# Mutating an antibody Fv against a bacterial Roadblock/LAMTOR2 domain-containing protein

Target: MLETLDRLKSSSGVLAVILTDLDGAILYTASDMDIAPPLVRGMILSFAGYMQQIVTQLDMGKLTEVDVETTTGRIMVVRTKDSVLSILTTRQSNLGIIRIAMGRALKDLSESA

Starting Fv, with each chain numbered sequentially: VH: QVQLQESGAEVMKPGASVKISCKATGYTFTIHQMEWMKQRPGGGLEYIGEINPLNGIKYYNEKFKGKATFTADTSSNTAYMQLSSLTSEDSAVYYCARFSISDLYWGQGTTLTVSS VL: DIELTQSPATLSVTPGDSVSLSCRASQSIRKFLHWYQQKSHEPPRLLIKYASTLESGIPSRFSGSGSGTDFTLSINSVETEDFGMYFCGQFYELPLTFGGGTKLEIK

Computed backbone of the complex, before any changes:
Amino acid sequence: MLETLDRLKSSSGVLAVILTDLDGAILYTASDMDIAPPLVRGMILSFAGYMQQIVTQLDMGKLTEVDVETTTGRIMVVRTKDSVLSILTTRQSNLGIIRIAMGRALKDLSESA
Amino acid sequence: QVQLQESGAEVMKPGASVKISCKATGYTFTIHQMEWMKQRPGGGLEYIGEINPLNGIKYYNEKFKGKATFTADTSSNTAYMQLSSLTSEDSAVYYCARFSISDLYWGQGTTLTVSS
Amino acid sequence: DIELTQSPATLSVTPGDSVSLSCRASQSIRKFLHWYQQKSHEPPRLLIKYASTLESGIPSRFSGSGSGTDFTLSINSVETEDFGMYFCGQFYELPLTFGGGTKLEIK
Repeated sequence: MLETLDRLKSSSGVLAVILTDLDGAILYTASDMDIAPPLVRGMILSFAGYMQQIVTQLDMGKLTEVDVETTTGRIMVVRTKDSVLSILTTRQSNLGIIRIAMGRALKDLSESA
Repeated sequence: QVQLQESGAEVMKPGASVKISCKATGYTFTIHQMEWMKQRPGGGLEYIGEINPLNGIKYYNEKFKGKATFTADTSSNTAYMQLSSLTSEDSAVYYCARFSISDLYWGQGTTLTVSS
Repeated sequence: DIELTQSPATLSVTPGDSVSLSCRASQSIRKFLHWYQQKSHEPPRLLIKYASTLESGIPSRFSGSGSGTDFTLSINSVETEDFGMYFCGQFYELPLTFGGGTKLEIK
């Protein structure tokens, strides 16, 4: 598991990889950002909370994935059965390579359950 | 102006519980977690944990699991920390805090004295 | 948990002396270290944020340096108001942790 997340973080253009359980406890953190990882975690959890409120109010079940593109990068948040995986990247990152690395990490998370 | 106003000093007996409040003004209460800190007389600072007021997600330092319980009331912009089963080891000054990207804000501190 | 080790525990100086306080982290915390001053019965006062950035309103005789694991707070020409406790704190990962402090006292 840690090696898979380390490979994901090492992918070109990946700025941060943050894994928490559903209660927000940190399971893995690696970040190159100039913002402290606990603050990035807090911002991501607040964002996912707002999105889940919208999903709930629209009667659309549980949030599974959010993909946000900005002028400088991308924020990807994926909720698994037991955890929340968050990835922050540059705009110019190779999304195909990152999606493959994400897929491997998500598979490992589901198999370790 | 961001301000964190804590409740007043408390004197408690062993075995009791106490609830300390932290009222936030000068910013949108739900945009940032509220941190809680402990400082014993003459001692260093200890991080107790934090609560996200928007969704109620909490983090507890392992040292304080079972001792501290966080809640938040968004209608009054107030965070709370309850300390249970008080002992003399809980006598300390307790701070709420908001550690943001560019600014760090501290409450004025709540002194708790636990004595028989 | 990331352990912060401050040294020395006590530093006795005469006003006008220049001093350096050390904070060492058990693993890299990059630049995510703050320095605080605390006087008796007061909340901590932020001096230096992000290892080297002077907080607004703090005298320029205070400066911070370092990154990774080794950090230094320097006070150039200590004044009588500078005596008290000094703490470093990291906010690189949860749980947040603090050093045990350095007491700066008059010789």

All structures and binding outcomes here were predicted by computation, not measured.

## Heavy N55W and light F32R

Heavy Asn55, in CDR-H2, hydrogen-bonded to the backbone of target Leu45. Light Phe32, in CDR-L1, lay against target Asp34, Ile35, Ala36 and Pro37. The double variant was predicted to underperform the baseline, at this point the starting design. No reliable complex emerged. Either losing the amide or putting a charge on a largely nonpolar patch could have been responsible.

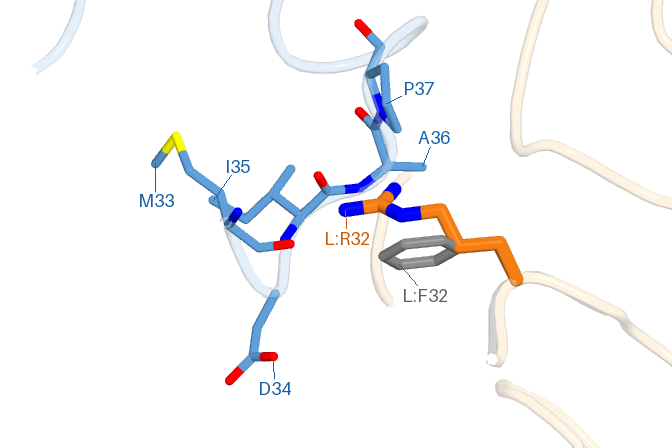
Light F32R laid onto the earlier design's pose beside target residues Met33 to Pro37, with the old side chain gray, the new one orange and the target blue. These views use one predicted model apiece and draw its polar contacts as dashes; only those that persist from model to model count as bonds in the text.

## Heavy Y59L

Heavy Tyr59, in CDR-H2, only grazed target Arg41. The predicted effect of leucine was unfavorable, and the binding mode became uncertain. Such a faint contact did not explain the loss.

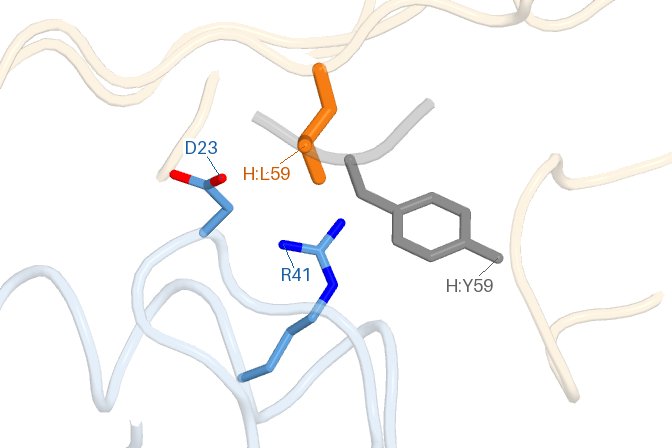
Heavy Y59L with target Asp23 and Arg41.

## Light L94G

Light Leu94, in CDR-L3, rested against target Ile26, Pro38 and Arg41. The model estimated that glycine diminished binding, and it could not place the Fv with confidence. Removing the side chain probably cost nonpolar contact and loosened the loop.

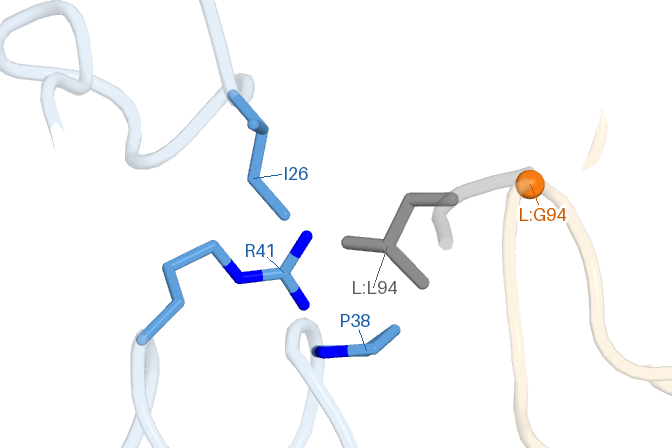
Light L94G with target Ile26, Pro38 and Arg41.

## Light L96P

Light Leu96, also in CDR-L3, brushed target Pro38. Proline was a setback for predicted binding and left the docking unresolved. Its constrained backbone may have distorted the loop carrying light Tyr92 and Leu94, both of which contacted the target.

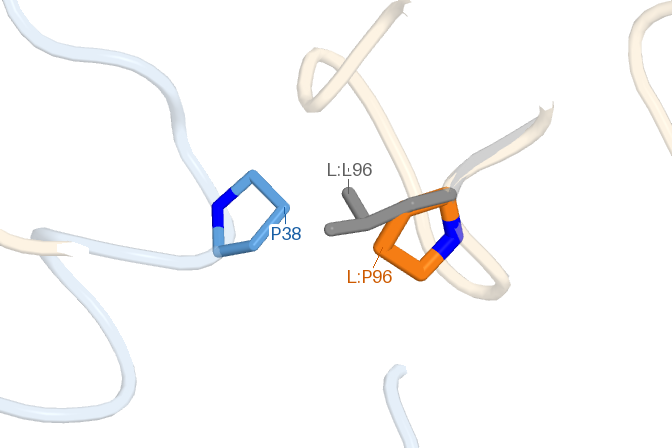
Light L96P with target Pro38.

## Heavy Y59E

This mutation put an acid in place of heavy Tyr59, at the fringe of target Arg41. Predicted affinity went down, with no dependable structure to inspect. A nearby opposite charge was evidently not enough. Since leucine had also lost, the tyrosine may have been supporting the binder's own loops.

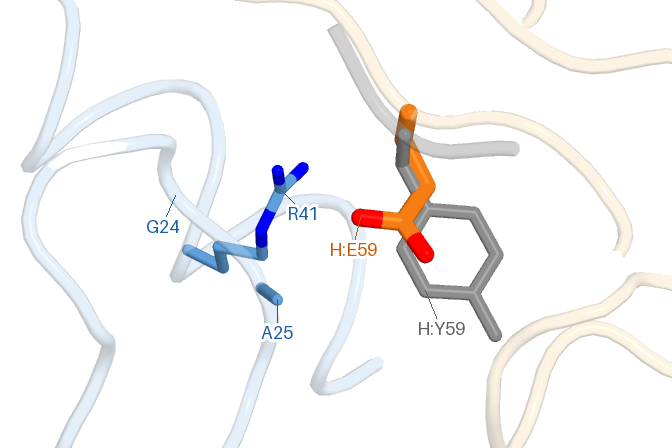
Heavy Y59E with target Gly24, Ala25 and Arg41.

## Heavy I57Y

Heavy Ile57, in CDR-H2, sat against target Asp23 and Leu45. The computed verdict on tyrosine was a roughly equivalent binder. It kept both contacts, added target Leu22 and Gly24, and hydrogen-bonded to the Leu22 backbone. The cost of burying a polar hydroxyl may have offset the extra contact. The baseline kept isoleucine.

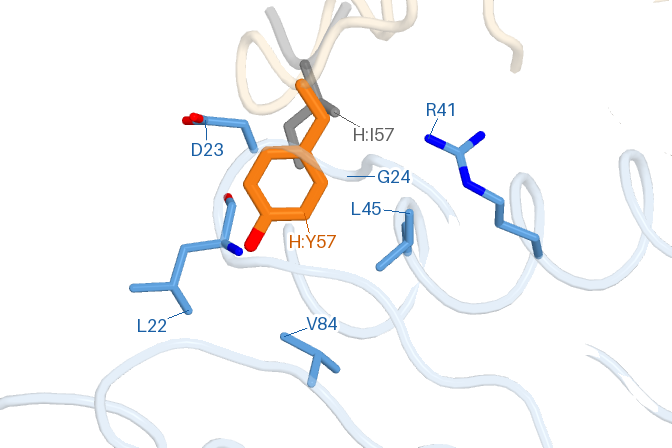
Heavy I57Y with target Leu22, Asp23, Gly24, Arg41, Leu45 and Val84.

## Heavy I101L and light R30K

Heavy Ile101, in CDR-H3, touched target Ile35 and Met43. Light Arg30, in CDR-L1, hydrogen-bonded to the backbone of target Ser31, Asp32 and Met33. This variant's modelled binding fell short of the baseline's, and its orientation was unclear. Lysine keeps the charge but lacks arginine's broad array of donors, while leucine branches differently from isoleucine. Either change could have mattered.

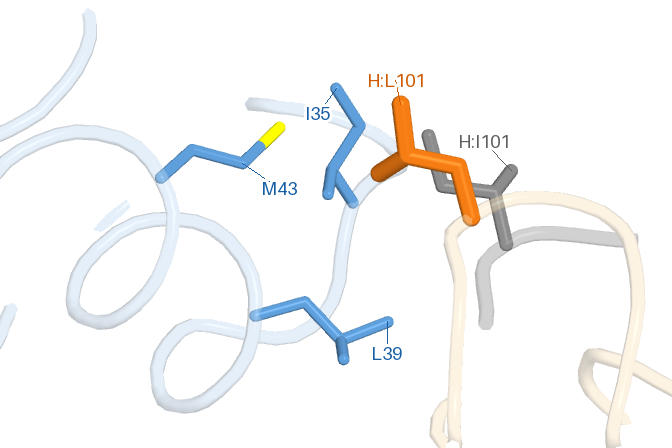
Heavy I101L with target Ile35, Leu39 and Met43.

## Light L96F

Here phenylalanine replaced light Leu96, which had only marginal contact with target Pro38. The effect on computed binding was unfavorable, and no convincing complex formed. With both proline and phenylalanine doing worse, leucine's shape may have suited the local structure of the Fv, which typically places this position near the junction of its chains.

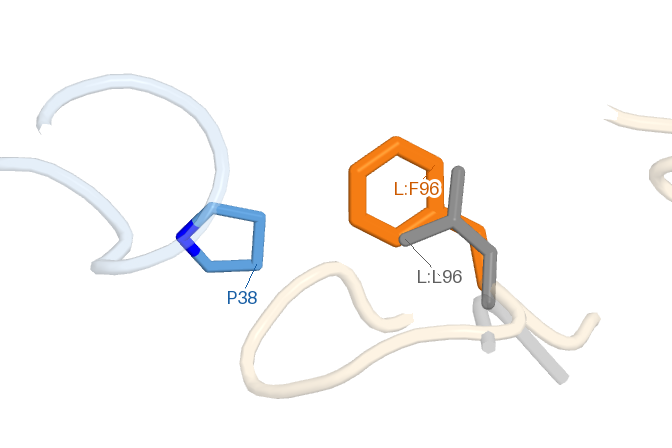
Light L96F with target Pro38.

## Heavy N55D

Aspartate matched the shape of heavy Asn55, the hydrogen-bond partner of the target Leu45 backbone, but added a negative charge. The model estimated weaker binding and settled on no clear arrangement. Asparagine probably donated its hydrogen bond to a carbonyl, which a charged aspartate cannot do.

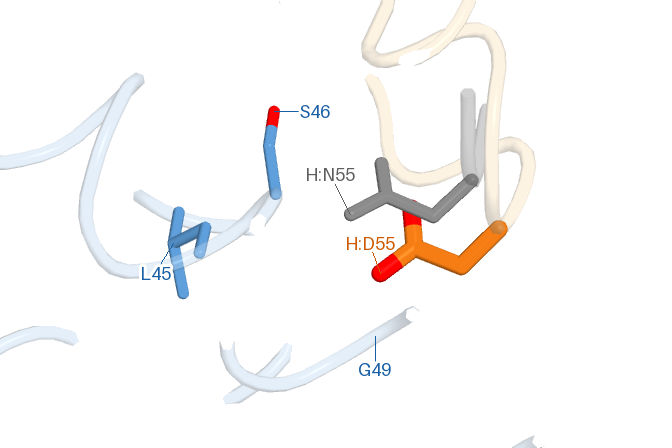
Heavy N55D with target Leu45, Ser46 and Gly49.

## Heavy N55Y and light L94D

These mutations replaced heavy Asn55, bonded to the target Leu45 backbone, and light Leu94, which met target Ile26, Pro38 and Arg41. Together they were a setback for predicted binding, with no trustworthy geometry. A bulky ring may have disrupted the hydrogen bond, or an acid may have suited the nonpolar contacts poorly. The two effects could not be separated.

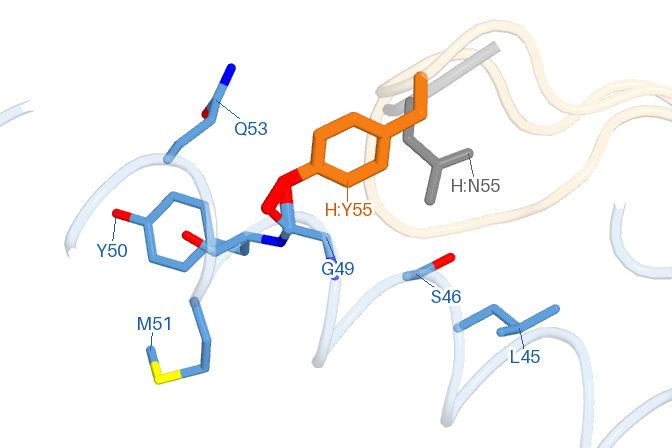
Heavy N55Y with target Leu45, Ser46, Gly49, Tyr50, Met51 and Gln53.

## Heavy N55Q

Glutamine lengthened heavy Asn55 by one methylene, retaining the type of amide that had bonded to the target Leu45 backbone. Predicted affinity went up. Heavy Gln55 kept that hydrogen bond and also settled against target Gly49, while heavy Gln33 gained contact with target Gly42.

Glycine leaves a helix surface open, so the longer side chain probably had room to lie against it. A preference for a slim, neutral donor would also fit the aspartate result and the two aromatic variants, though those carried second mutations. This variant became the baseline.

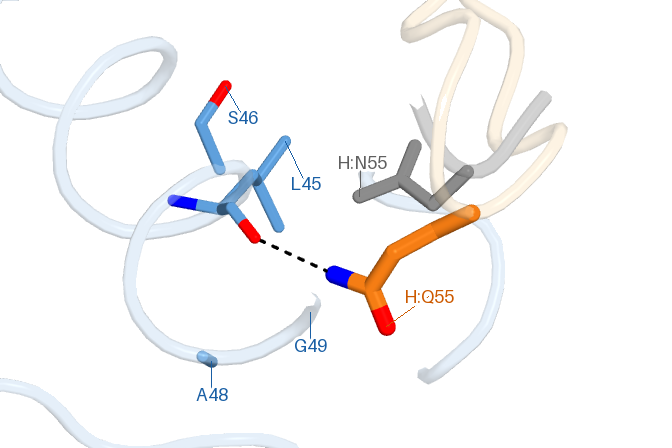
Heavy N55Q with target Leu45, Ser46, Ala48 and Gly49.

## Heavy S100R

Heavy Ser100, in CDR-H3, made only glancing contact with target Leu39. The computed verdict on arginine was an impaired binder, whose placement remained in doubt. A long, charged side chain was probably hard to accommodate beside this hydrophobic helix residue.

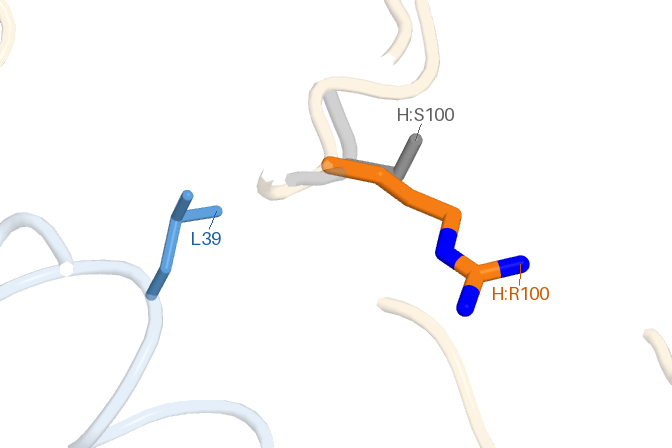
Heavy S100R with target Leu39.

## Heavy H32Y and heavy F99L

Heavy His32, in CDR-H1, skimmed target Ser46, and heavy Phe99, in CDR-H3, skimmed target Leu39. The pair was predicted to outperform the baseline. Heavy Tyr32 now leaned on target Met43, heavy Leu99 still hardly reached target Leu39, and heavy Ile57 picked up target Gly24.

Aromatic rings pair well with methionine, but the smaller residue at heavy 99 might also have let the loops settle. Neither mutation was tested alone, and both were carried forward.

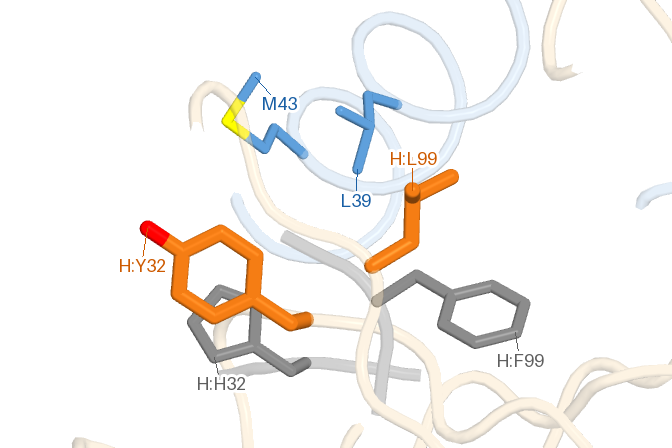
Heavy H32Y and heavy F99L with target Leu39 and Met43.

## Heavy I101P

Proline replaced heavy Ile101, the CDR-H3 residue contacting target Ile35 and Met43. The predicted effect was strongly favorable. Heavy Pro101 kept both contacts and added target Leu39.

Its compact ring likely fitted among the three hydrophobic side chains while stiffening the loop in a useful shape. Leucine had offered no such constraint, although its result was confounded by light R30K. Proline joined the baseline.

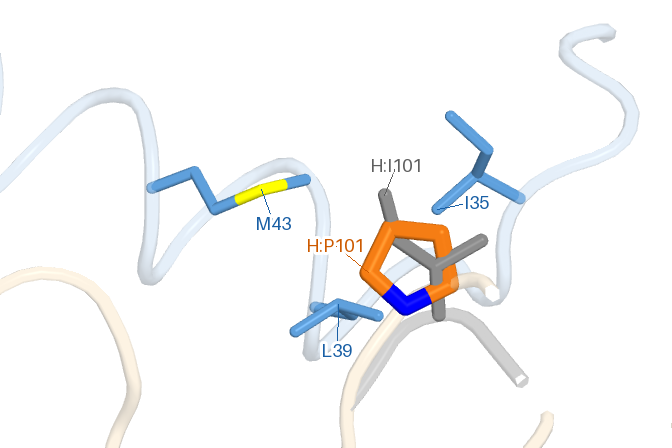
Heavy I101P with target Ile35, Leu39 and Met43.

## Light F32L

Light Phe32 spanned the target from Asp34 to Pro37. The model estimated that leucine greatly diminished binding. It still touched target Asp34, Ile35 and Ala36 but no longer reached Pro37. Light Tyr92 also lost target Pro37, and light Lys31 lost its packing against target Asp34.

The broad ring seems to have covered this stretch and helped seat its neighbors, so hydrophobicity alone was not enough. The earlier arginine variant was consistent with that reading.

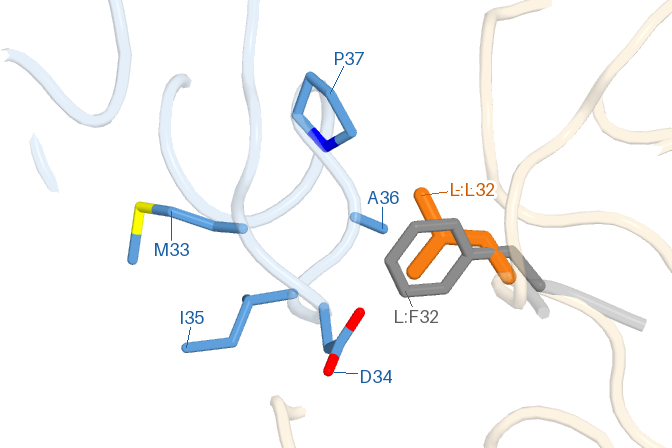
Light F32L with target Met33, Asp34, Ile35, Ala36 and Pro37.

## Light Y50N and light L94W

Light Tyr50, in CDR-L2, was just within reach of target Asp34, and light Leu94 by now rested on target Pro38 alone. The pair was a major setback for predicted binding and yielded no credible complex. Tryptophan may have crowded the proline, or the tyrosine may have mattered more than its faint contact suggested.

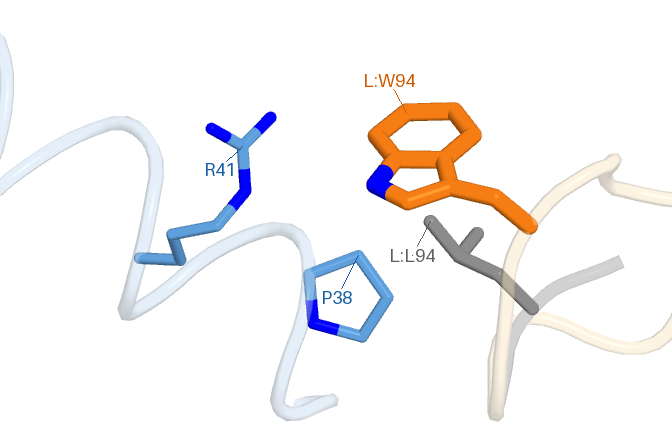
Light L94W with target Pro38 and Arg41.

## The resulting design

The best design carried heavy H32Y, N55Q, F99L and I101P, with the light chain unchanged. It was predicted to bind far better than the start, through a confidently modelled interface.

Final sequence: VH: QVQLQESGAEVMKPGASVKISCKATGYTFTIYQMEWMKQRPGGGLEYIGEINPLQGIKYYNEKFKGKATFTADTSSNTAYMQLSSLTSEDSAVYYCARLSPSDLYWGQGTTLTVSS VL: DIELTQSPATLSVTPGDSVSLSCRASQSIRKFLHWYQQKSHEPPRLLIKYASTLESGIPSRFSGSGSGTDFTLSINSVETEDFGMYFCGQFYELPLTFGGGTKLEIK

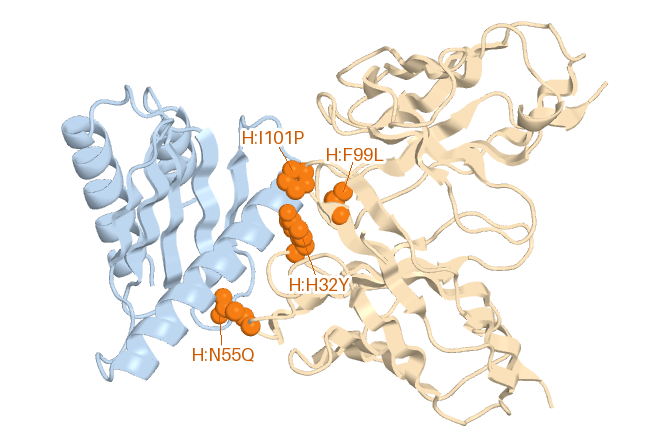
The whole final complex, with the target pale blue, the binder pale orange and the side chains that differ from the start as orange spheres.

## What this target wants from a binder

The predictions favored close nonpolar contact with target Ile35, Leu39 and Met43, best supplied by proline at heavy 101. Tyrosine at heavy 32 also met the methionine, although its benefit was seen only together with leucine at heavy 99.

Along the target helix, they favored a neutral amide at heavy 55, with glutamine reaching both the Leu45 backbone and Gly49. Heavy Thr30 and Asn52 supplied hydrogen bonds around target Ser46 and Tyr50, and heavy Leu54 added packing, though these three were never varied. Heavy 57 accepted isoleucine or tyrosine.

On the light chain, the favored design had an aromatic ring at 32 across target Asp34 to Pro37 and a medium-sized hydrophobe at 94 against target Pro38. Light Arg30 bonded to the target backbone, and light Lys31 formed a salt bridge with target Asp34.

The predictions argued against an acid at heavy 55, arginine at heavy 100, and shrinking light Phe32 or Leu94. They also favored leaving heavy Tyr59 and light Leu96 alone: both hardly contacted the target, yet every replacement tried lowered predicted binding.